Mutating an antibody Fv against a DUF1877 protein

The starting design was an antibody Fv that sat across the strands and neighbouring loops of a DUF1877 domain-containing protein from Gemmata obscuriglobus. Every structure and outcome here was predicted by a model, and none has been tested experimentally.

Target sequence: MLDIGVGDAPYQASDPDEPSLGFEGDDGYYWFLHPLFERLAAETGQYIDLYGCALFAGPDLTALTRMLADARRLVEAQAEAWEVQTAVVPVLHRRVGRGEFLRLLSTWERAASRAQESGRAVICFGD

Starting design: VH: QVQLQQSGAELMKPGASVKISCKATGYTFTNYWIAWVKQRPGHGLEWIGEIYAGSGKTNYNEKFKGKATFTADTSSNTAYMQLSSLTSEDSAVYYCARRERRKYQFDYWGQGTTLTVSS VL: DIQMTQTTSSLSASLGDRVTISCRASQDNISGYNWYQQKPDGTVKLLIYYRTQLHSGVPSRFSGSGSGTDYSLTISNLEQEDIATYFCQQKLSKDWTFGGGTKLEIK

The two are predicted to dock like this:
């Protein structure tokens, strides 16, 4: 269970805003984007994890914004719906819709824009 | 005022099952995880797992998969842990504790429930 | 898998002393780093979270410090009520791990 919202660093010293969006391990969205999350971690040291915390401020927030643009292009290139593998043992899949996925990305882009405009951060809270 | 009230001590025979309860008051139950922790005499604290009361989502310590089963009843604001196929190794004090979603600490604990498994 | 090491299992001190209890995690991350107090009657309370943050209602004589994988709990002006076992804790992935505990006794 992963929540994403706007907040301040260090996030443990203050309450974050209400989450703007979230992911589950079986939703198909998280694992479809996971290769981009790995690249973002290589660039920023911040790994978007289902079970841990990641924080994107300043240059890292700029990198997140670029990753979101890449994510949008990948989703736009998909069929209206498609299958995403969500587990390996056992092998499981989730059917995802392009329209709903694009709405999710738009929500994330708006959160990133609000964080930039206010000099704050995008925080990913894994549980 | 936040409180976690656990059920009373249990004396059980090997092979039986037991269900320990954790009643939450003073906060919005569905916004928190309830964690379960085991403490045997002479041993430290061992995390068993947790349940998110709002959705019923669970995370188990791999060691306790098949031993422990969590449920939550939002109508009574009560979390439950069932322990199955009891052995003497299950004799311990068991705590519930809450963790707020998006926080990484157990901020309030129950009083503990002593389980004794003997023949 | 994270491992938490409290190398001191028992510590004796006098009333009014300043004591420090240490914990080492096998990995560093930005979540967890907590301290708990377990009284002799079994009561458990959160003292410190996120390495240095004092939980509500905890006396200011308790403090947390450290960086990286090493962090400590300090009790200044030791009082009789501070007789307890102290546990550190961290989260890695979905798993929570406690240190082995440090039992604090009065000389």
């Amino acid at each position: 269970m992963l929540d994403i919202g706007v907040g301040d660093a260090p996030y443990q010293a203050s309450d974050p805003d209400e989450p703007s969006l979230g992911f589950e391990g079986d939703d198909g969205y998280y694992w479809f984007l996971h290769p981009l999350f790995e690249r973002l971690a290589a660039e920023t040291g911040q790994y978007i994890d289902l079970y841990g915390c990641a924080l994107f401020a300043g240059p890292d927030l700029t990198a997140l914004t670029r990753m979101l643009a890449d994510a949008r292009r990948l989703v736009e290139a998909q069929a209206e719906a498609w299958e995403v593998q969500t587990a390996v043992v056992p092998v499981l899949h989730r059917r995802v819709g392009r329209g709903e996925f694009l709405r999710l990305l738009s929500t994330w882009e708006r959160a990133a824009s609000r964080a930039q405009e206010s000099g704050r951060a995008v925080i990913c809270f894994g549980d | 005022q936040v409180q976690l009230q656990q059920s009373g001590a249990e004396l059980m025979k090997p092979g039986a099952s037991v269900k320990i309860s954790c009643k939450a008051t003073g906060y919005t139950f569905t916004n928190y995880w309830i964690a379960w922790v085991k403490q045997r005499p002479g041993h430290g604290l061992e995390w068993i797992g947790e349940i998110y009361a709002g959705s019923g989502k669970t995370n188990y310590n791999e060691k306790f998969k098949g031993k422990a089963t969590f449920t939550a009843d939002t109508s009574s604001n009560t979390a439950y842990m069932q322990l199955s196929s009891l052995t003497s190794e299950d004799s311990a004090v068991y705590y519930c504790a809450r963790r707020e979603r998006r926080k990484y600490q157990f901020d309030y604990w129950g009083q503990g429930t002593t389980l004794t498994v003997s023949s | 898998d994270i491992q938490m090491t409290q190398t001191t299992s028992s510590l004796s001190a006098s009333l009014g002393d300043r004591v420090t209890i240490s914990c080492r995690a096998s990995q560093d991350n930005i979540s967890g780093y907590n301290w708990y107090q377990q009284k002799p009657d079994g009561t458990v309370k959160l003292l410190i979270y996120y390495r240095t943050q004092l939980h509500s209602g905890v006396p200011s004589r308790f403090s947390g410090s450290g960086s990286g994988t090493d962090y400590s709990l300090t009790i200044s002006n030791l009082e009789q009520e501070d007789i307890a076992t102290y546990f550190c804790q961290q989260k890695l992935s979905k798993d929570w791990t406690f240190g082995g505990g440090t039992k604090l006794e009065i000389k």

Numbering is sequential along each chain. Binder residues are marked heavy or light, and all others belong to the target.

The heavy chain covered both ends of the target sequence. Heavy W33, Y52 and K57 gathered around M1, with the tryptophan also reaching D127. The basic CDR-H3 formed salt bridges from heavy R99 to D127, heavy R101 and R102 to D3, and heavy K103 to D15, while heavy Y104 lay against Y11 and C53. Alongside, light I30 met Y11, Q12 and C53, light Y50 rested on Q12, and light K91 and K94 held the loop at Y51.

1. Heavy Y52F with light S93D gave a large predicted loss against the starting design, which remained the reference. The first mutation removed the hydroxyl from a ring lying on M1, and the second put a charge where serine had grazed Y51. The variant could not be placed reliably, so its contacts offered no explanation.

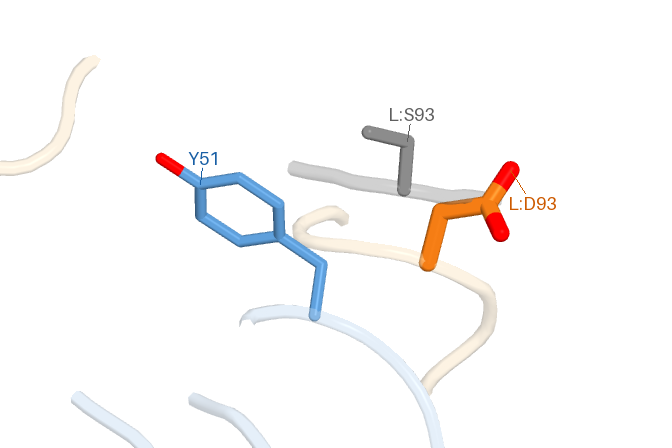
Light S93D beside target Y51, with the old side chain in gray, the new one in orange and the target in blue. The close-ups each come from a single predicted structure, whose polar contacts are dashed; the discussion ignores those that don't recur across predictions.

2. Heavy W33T/Q105E with light I30P was inferior by the score and was dropped. It removed the indole that covered M1 and D127, added an acid at a CDR-H3 position with no stable target contact, and put proline where the light-chain backbone had hydrogen-bonded to Y11 and Q12. With the pose uncertain, no single mutation could be blamed.

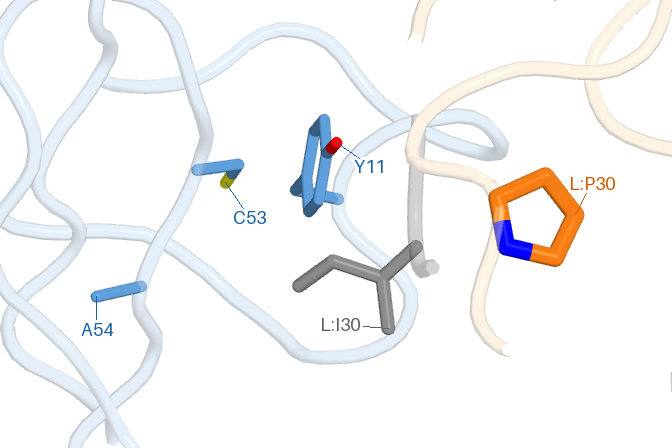
Light I30P, with the variant laid onto the earlier pose, near target Y11, C53 and A54.

3. Light I30P/Y33V/R51N brought a large predicted gain and became the reference. Light P30 gave up the backbone hydrogen bonds to Y11 and Q12 but lay along C53, A54 and L55, where isoleucine had reached only C53. A compact, rigid ring plausibly suited this nonpolar stretch of strand. Light Y50 gained contact with A9 and P10, and light Q53 with Y11, while heavy R102 lost its packing against D3 and P19 and heavy K103 its salt bridge to D15. Light positions 33 and 51 had no lasting target contact before or after, but may have helped indirectly.

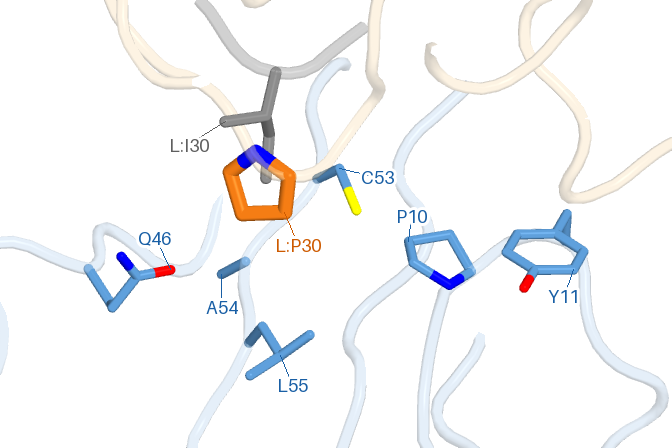
Light I30P among target P10, Y11, Q46, C53, A54 and L55.

4. For heavy R99I with light Y49W/K91N, predicted affinity was far lower, and no reliable pose emerged. Isoleucine could not replace the salt bridge from heavy R99 to D127. Tryptophan enlarged a framework ring resting on Y11, and asparagine may have been too short to reach the Y51 backbone as light K91 had.

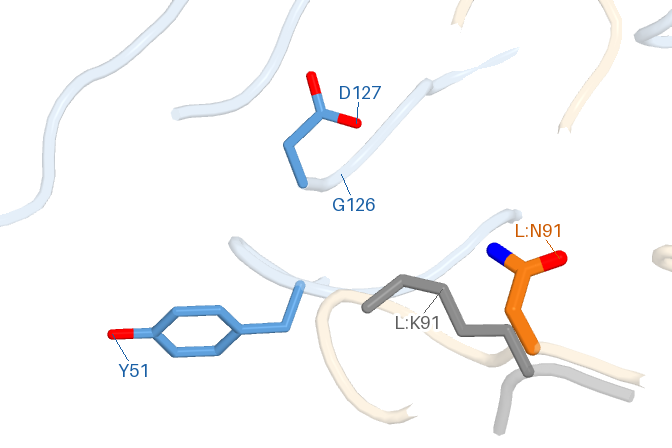
Light K91N, superposed on the earlier pose, with target Y51, G126 and D127.

5. Heavy R99Y with light K91R was predicted to be strongly deleterious. Light position 91 kept its charge this time, but D127 again lost its arginine partner, and the placement was uncertain. The missing salt bridge was a plausible common cause, although light K91 had changed in both variants too.

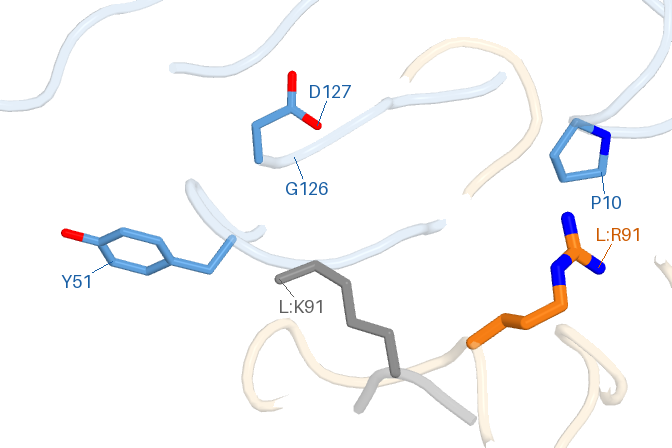
Light K91R, superposed on the earlier pose, with target P10, Y51, G126 and D127.

6. Light Y50M/S93N/K94I was far inferior by the score. In the reference, light Y50 spanned A9, P10 and Y11, light S93 hydrogen-bonded to D49, and light K94 leaned on Y51. A flexible methionine may have been a poor substitute for a flat ring against that helical patch, but the model offered no dependable pose to confirm this.

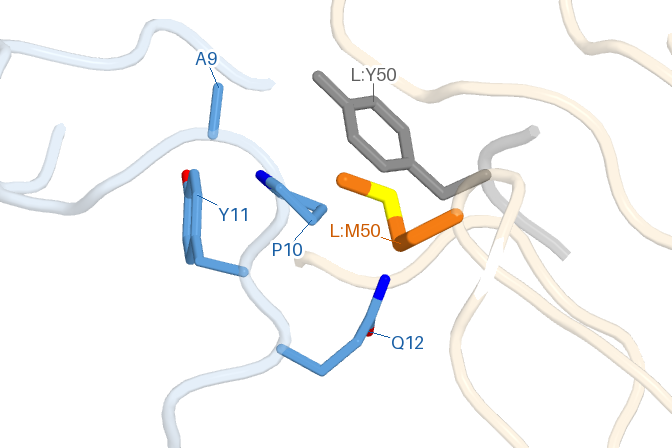
Light Y50M beside target A9, P10, Y11 and Q12.

7. Heavy W33T with light N29D was predicted to be beneficial, and both mutations were carried into the new reference. Threonine gave up the tryptophan's contact with D127, while heavy Y52 now lay against M1 and D127 and hydrogen-bonded to the latter. Removing the indole may have made room for the tyrosine. Light position 29 only brushed C53 before and after, so its share was unclear. Since heavy W33T and light I30P had now each appeared in a gain, heavy Q105E became a suspect in variant 2, though the backgrounds differed.

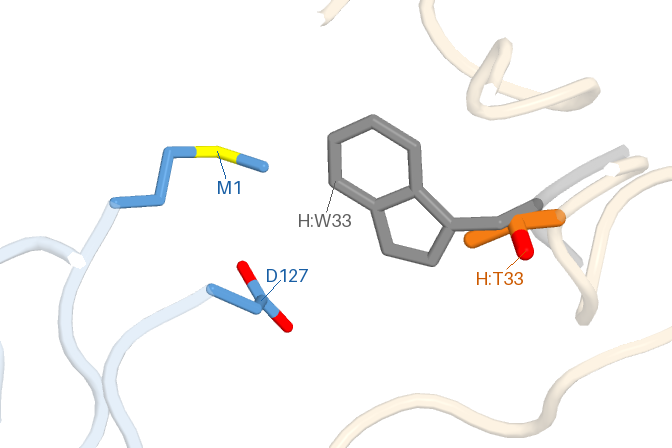
Heavy W33T beside target M1 and D127.

8. With light S93V/K94R, predicted affinity was lower. Valine lost the serine's hydrogen bond to D49 and merely skimmed D49, Y51 and G52, whereas arginine rested on Y51 as lysine had. Heavy K57 also came away from M1. The missing hydroxyl beside an acidic loop residue seemed the likelier cost.

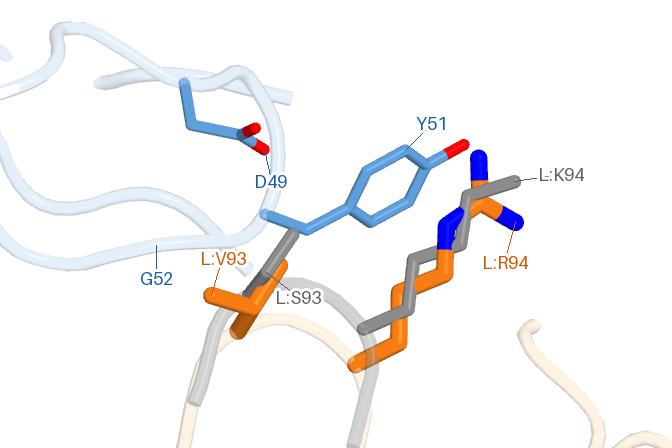
Light S93V/K94R with target D49, Y51 and G52.

9. Heavy N59H/R99K produced a large predicted loss. Histidine hydrogen-bonded to D127, whose backbone the asparagine had held, and lysine kept the salt bridge but not the arginine's packing. The pose shifted: heavy Y104 gained F125, but heavy Y52 let go of D127 and heavy K57 of M1. Charge alone was apparently insufficient here, and side-chain shape probably mattered as well.

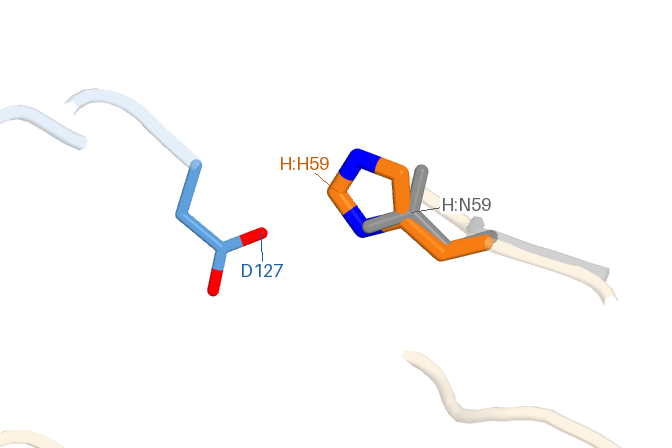
Heavy N59H at target D127, with the old binder laid onto the new pose.

10. Light P30L/S31V came out far inferior to the reference by the score. Leucine touched C53 and A54 but lost L55, and valine, like serine, made only glancing contact with C53. Heavy K57 lost M1 and heavy K103 lost Y11. Proline's shape and its restraint on the loop may have counted for more than added hydrophobic bulk.

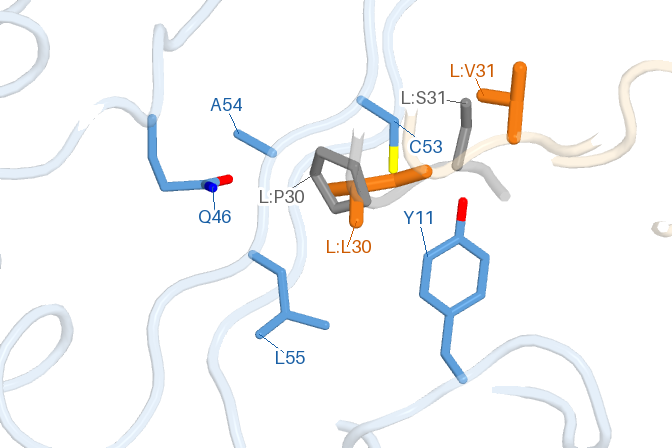
Light P30L/S31V near target Y11, Q46, C53, A54 and L55.

11. Heavy Y52L/R102S with light S93Q was predicted to be highly deleterious. Heavy R102 had formed a salt bridge with D3, hydrogen-bonded to the I4 backbone and lain against F125, a combination serine could not supply. Leucine removed the hydroxyl that heavy Y52 offered D127, and glutamine lengthened the partner of D49. Any of these could have mattered, and the binding mode was left unresolved.

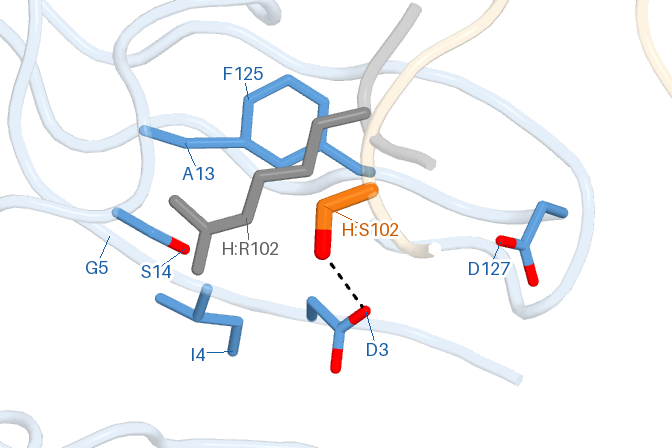
Heavy R102S among target D3, I4, G5, F125 and D127.

12. Light P30F/S93R led to a predicted loss. Arginine made a salt bridge to D49 and lay against it and Y51, but phenylalanine left the strand from C53 to L55, making only a backbone hydrogen bond to Q12. In the shifted pose, heavy R102 traded its bond to I4 for contact with Y11 and P19, light Y49 lost Y11, and light Y50 lost A9. Heavy E100 also came close to the like-charged D15. Together these costs presumably outweighed the new salt bridge.

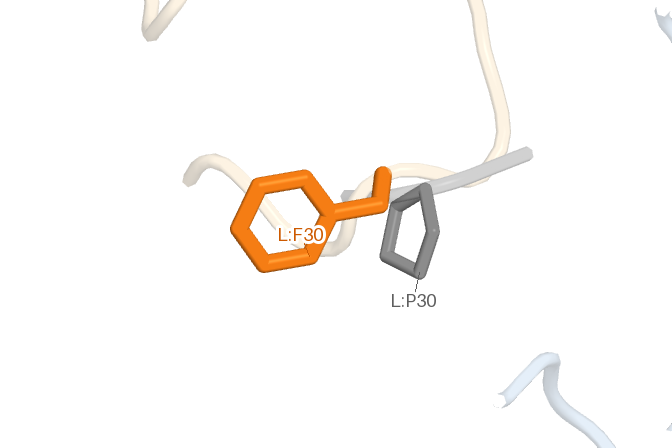
Light P30F, with the old binder laid onto the new pose and no target residue near enough to draw.

13. Heavy R102Y with light P30I/K94I had much lower predicted affinity. Tyrosine could not pair with the charge of D3, light position 30 reverted to the residue that had covered less of the strand, and a branched side chain replaced the lysine on Y51. These were only possible causes, as the model did not settle on a pose.

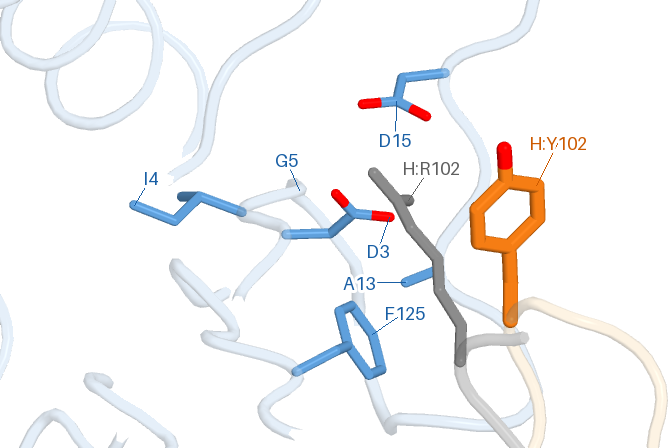
Heavy R102Y, superposed on the earlier pose, near target D3, I4, D15 and F125.

14. Heavy Y104H with light K94R resulted in a large predicted loss. Histidine kept the hydrogen bond to the G126 backbone but lay against F125 instead of C53, while arginine stayed on Y51 and added a hydrogen bond to it. Heavy Y52 lost its packing against D127, heavy R101 its salt bridge to D127, and heavy K57 its contact with M1. The smaller ring may have loosened the fit, although light K94R had also featured in an earlier loss.

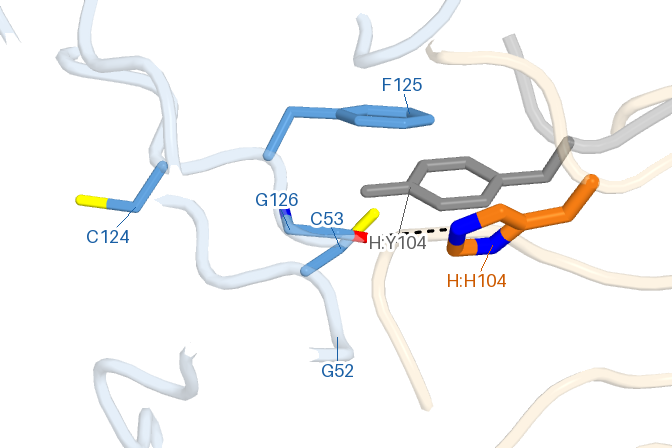
Heavy Y104H among target G52, C53, C124, F125 and G126.

The best design overall was variant 7, carrying heavy W33T and light N29D/I30P/Y33V/R51N. It was far superior to the start by the score, and its interface was modelled with confidence.

Final design: VH: QVQLQQSGAELMKPGASVKISCKATGYTFTNYTIAWVKQRPGHGLEWIGEIYAGSGKTNYNEKFKGKATFTADTSSNTAYMQLSSLTSEDSAVYYCARRERRKYQFDYWGQGTTLTVSS VL: DIQMTQTTSSLSASLGDRVTISCRASQDDPSGVNWYQQKPDGTVKLLIYYNTQLHSGVPSRFSGSGSGTDYSLTISNLEQEDIATYFCQQKLSKDWTFGGGTKLEIK

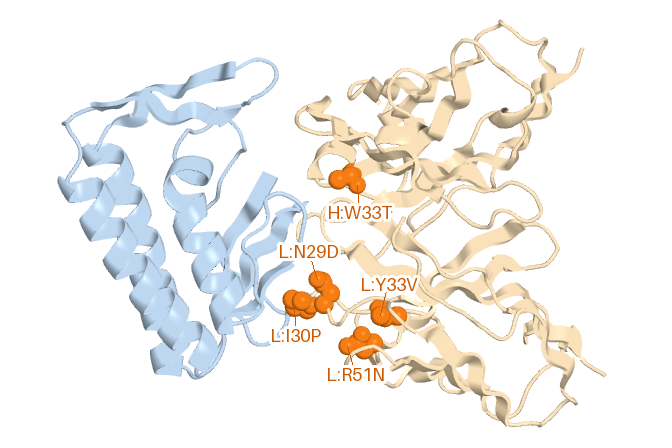
The whole final complex, with the target in pale blue, the binder in pale orange and the side chains that differ from the start as orange spheres.

Against this target, the predictions favored long basic side chains facing the acids near the termini, with heavy R99, R101 and R102 serving D3 and D127, and heavy K57 reaching E24 and M1. They favored tyrosine where a ring could pack and, in the heavy chain, also hydrogen-bond: heavy Y52 at M1 and D127, heavy Y104 at C53 and G126, and light Y49 and Y50 around Y11. A small residue at heavy position 33 and asparagine at heavy position 59 suited the arrangement around D127. Proline at light position 30 best covered the strand from C53 to L55, while the loop bearing D49 and Y51 was matched by a small hydroxyl at light S93 between light K91 and K94.

Because every mutation came with others, these preferences are inferences. On that footing, the predictions argued against replacing heavy R99 or R102, shrinking the interface tyrosines, or adding bulk at light positions 30 and 93, even for a new salt bridge.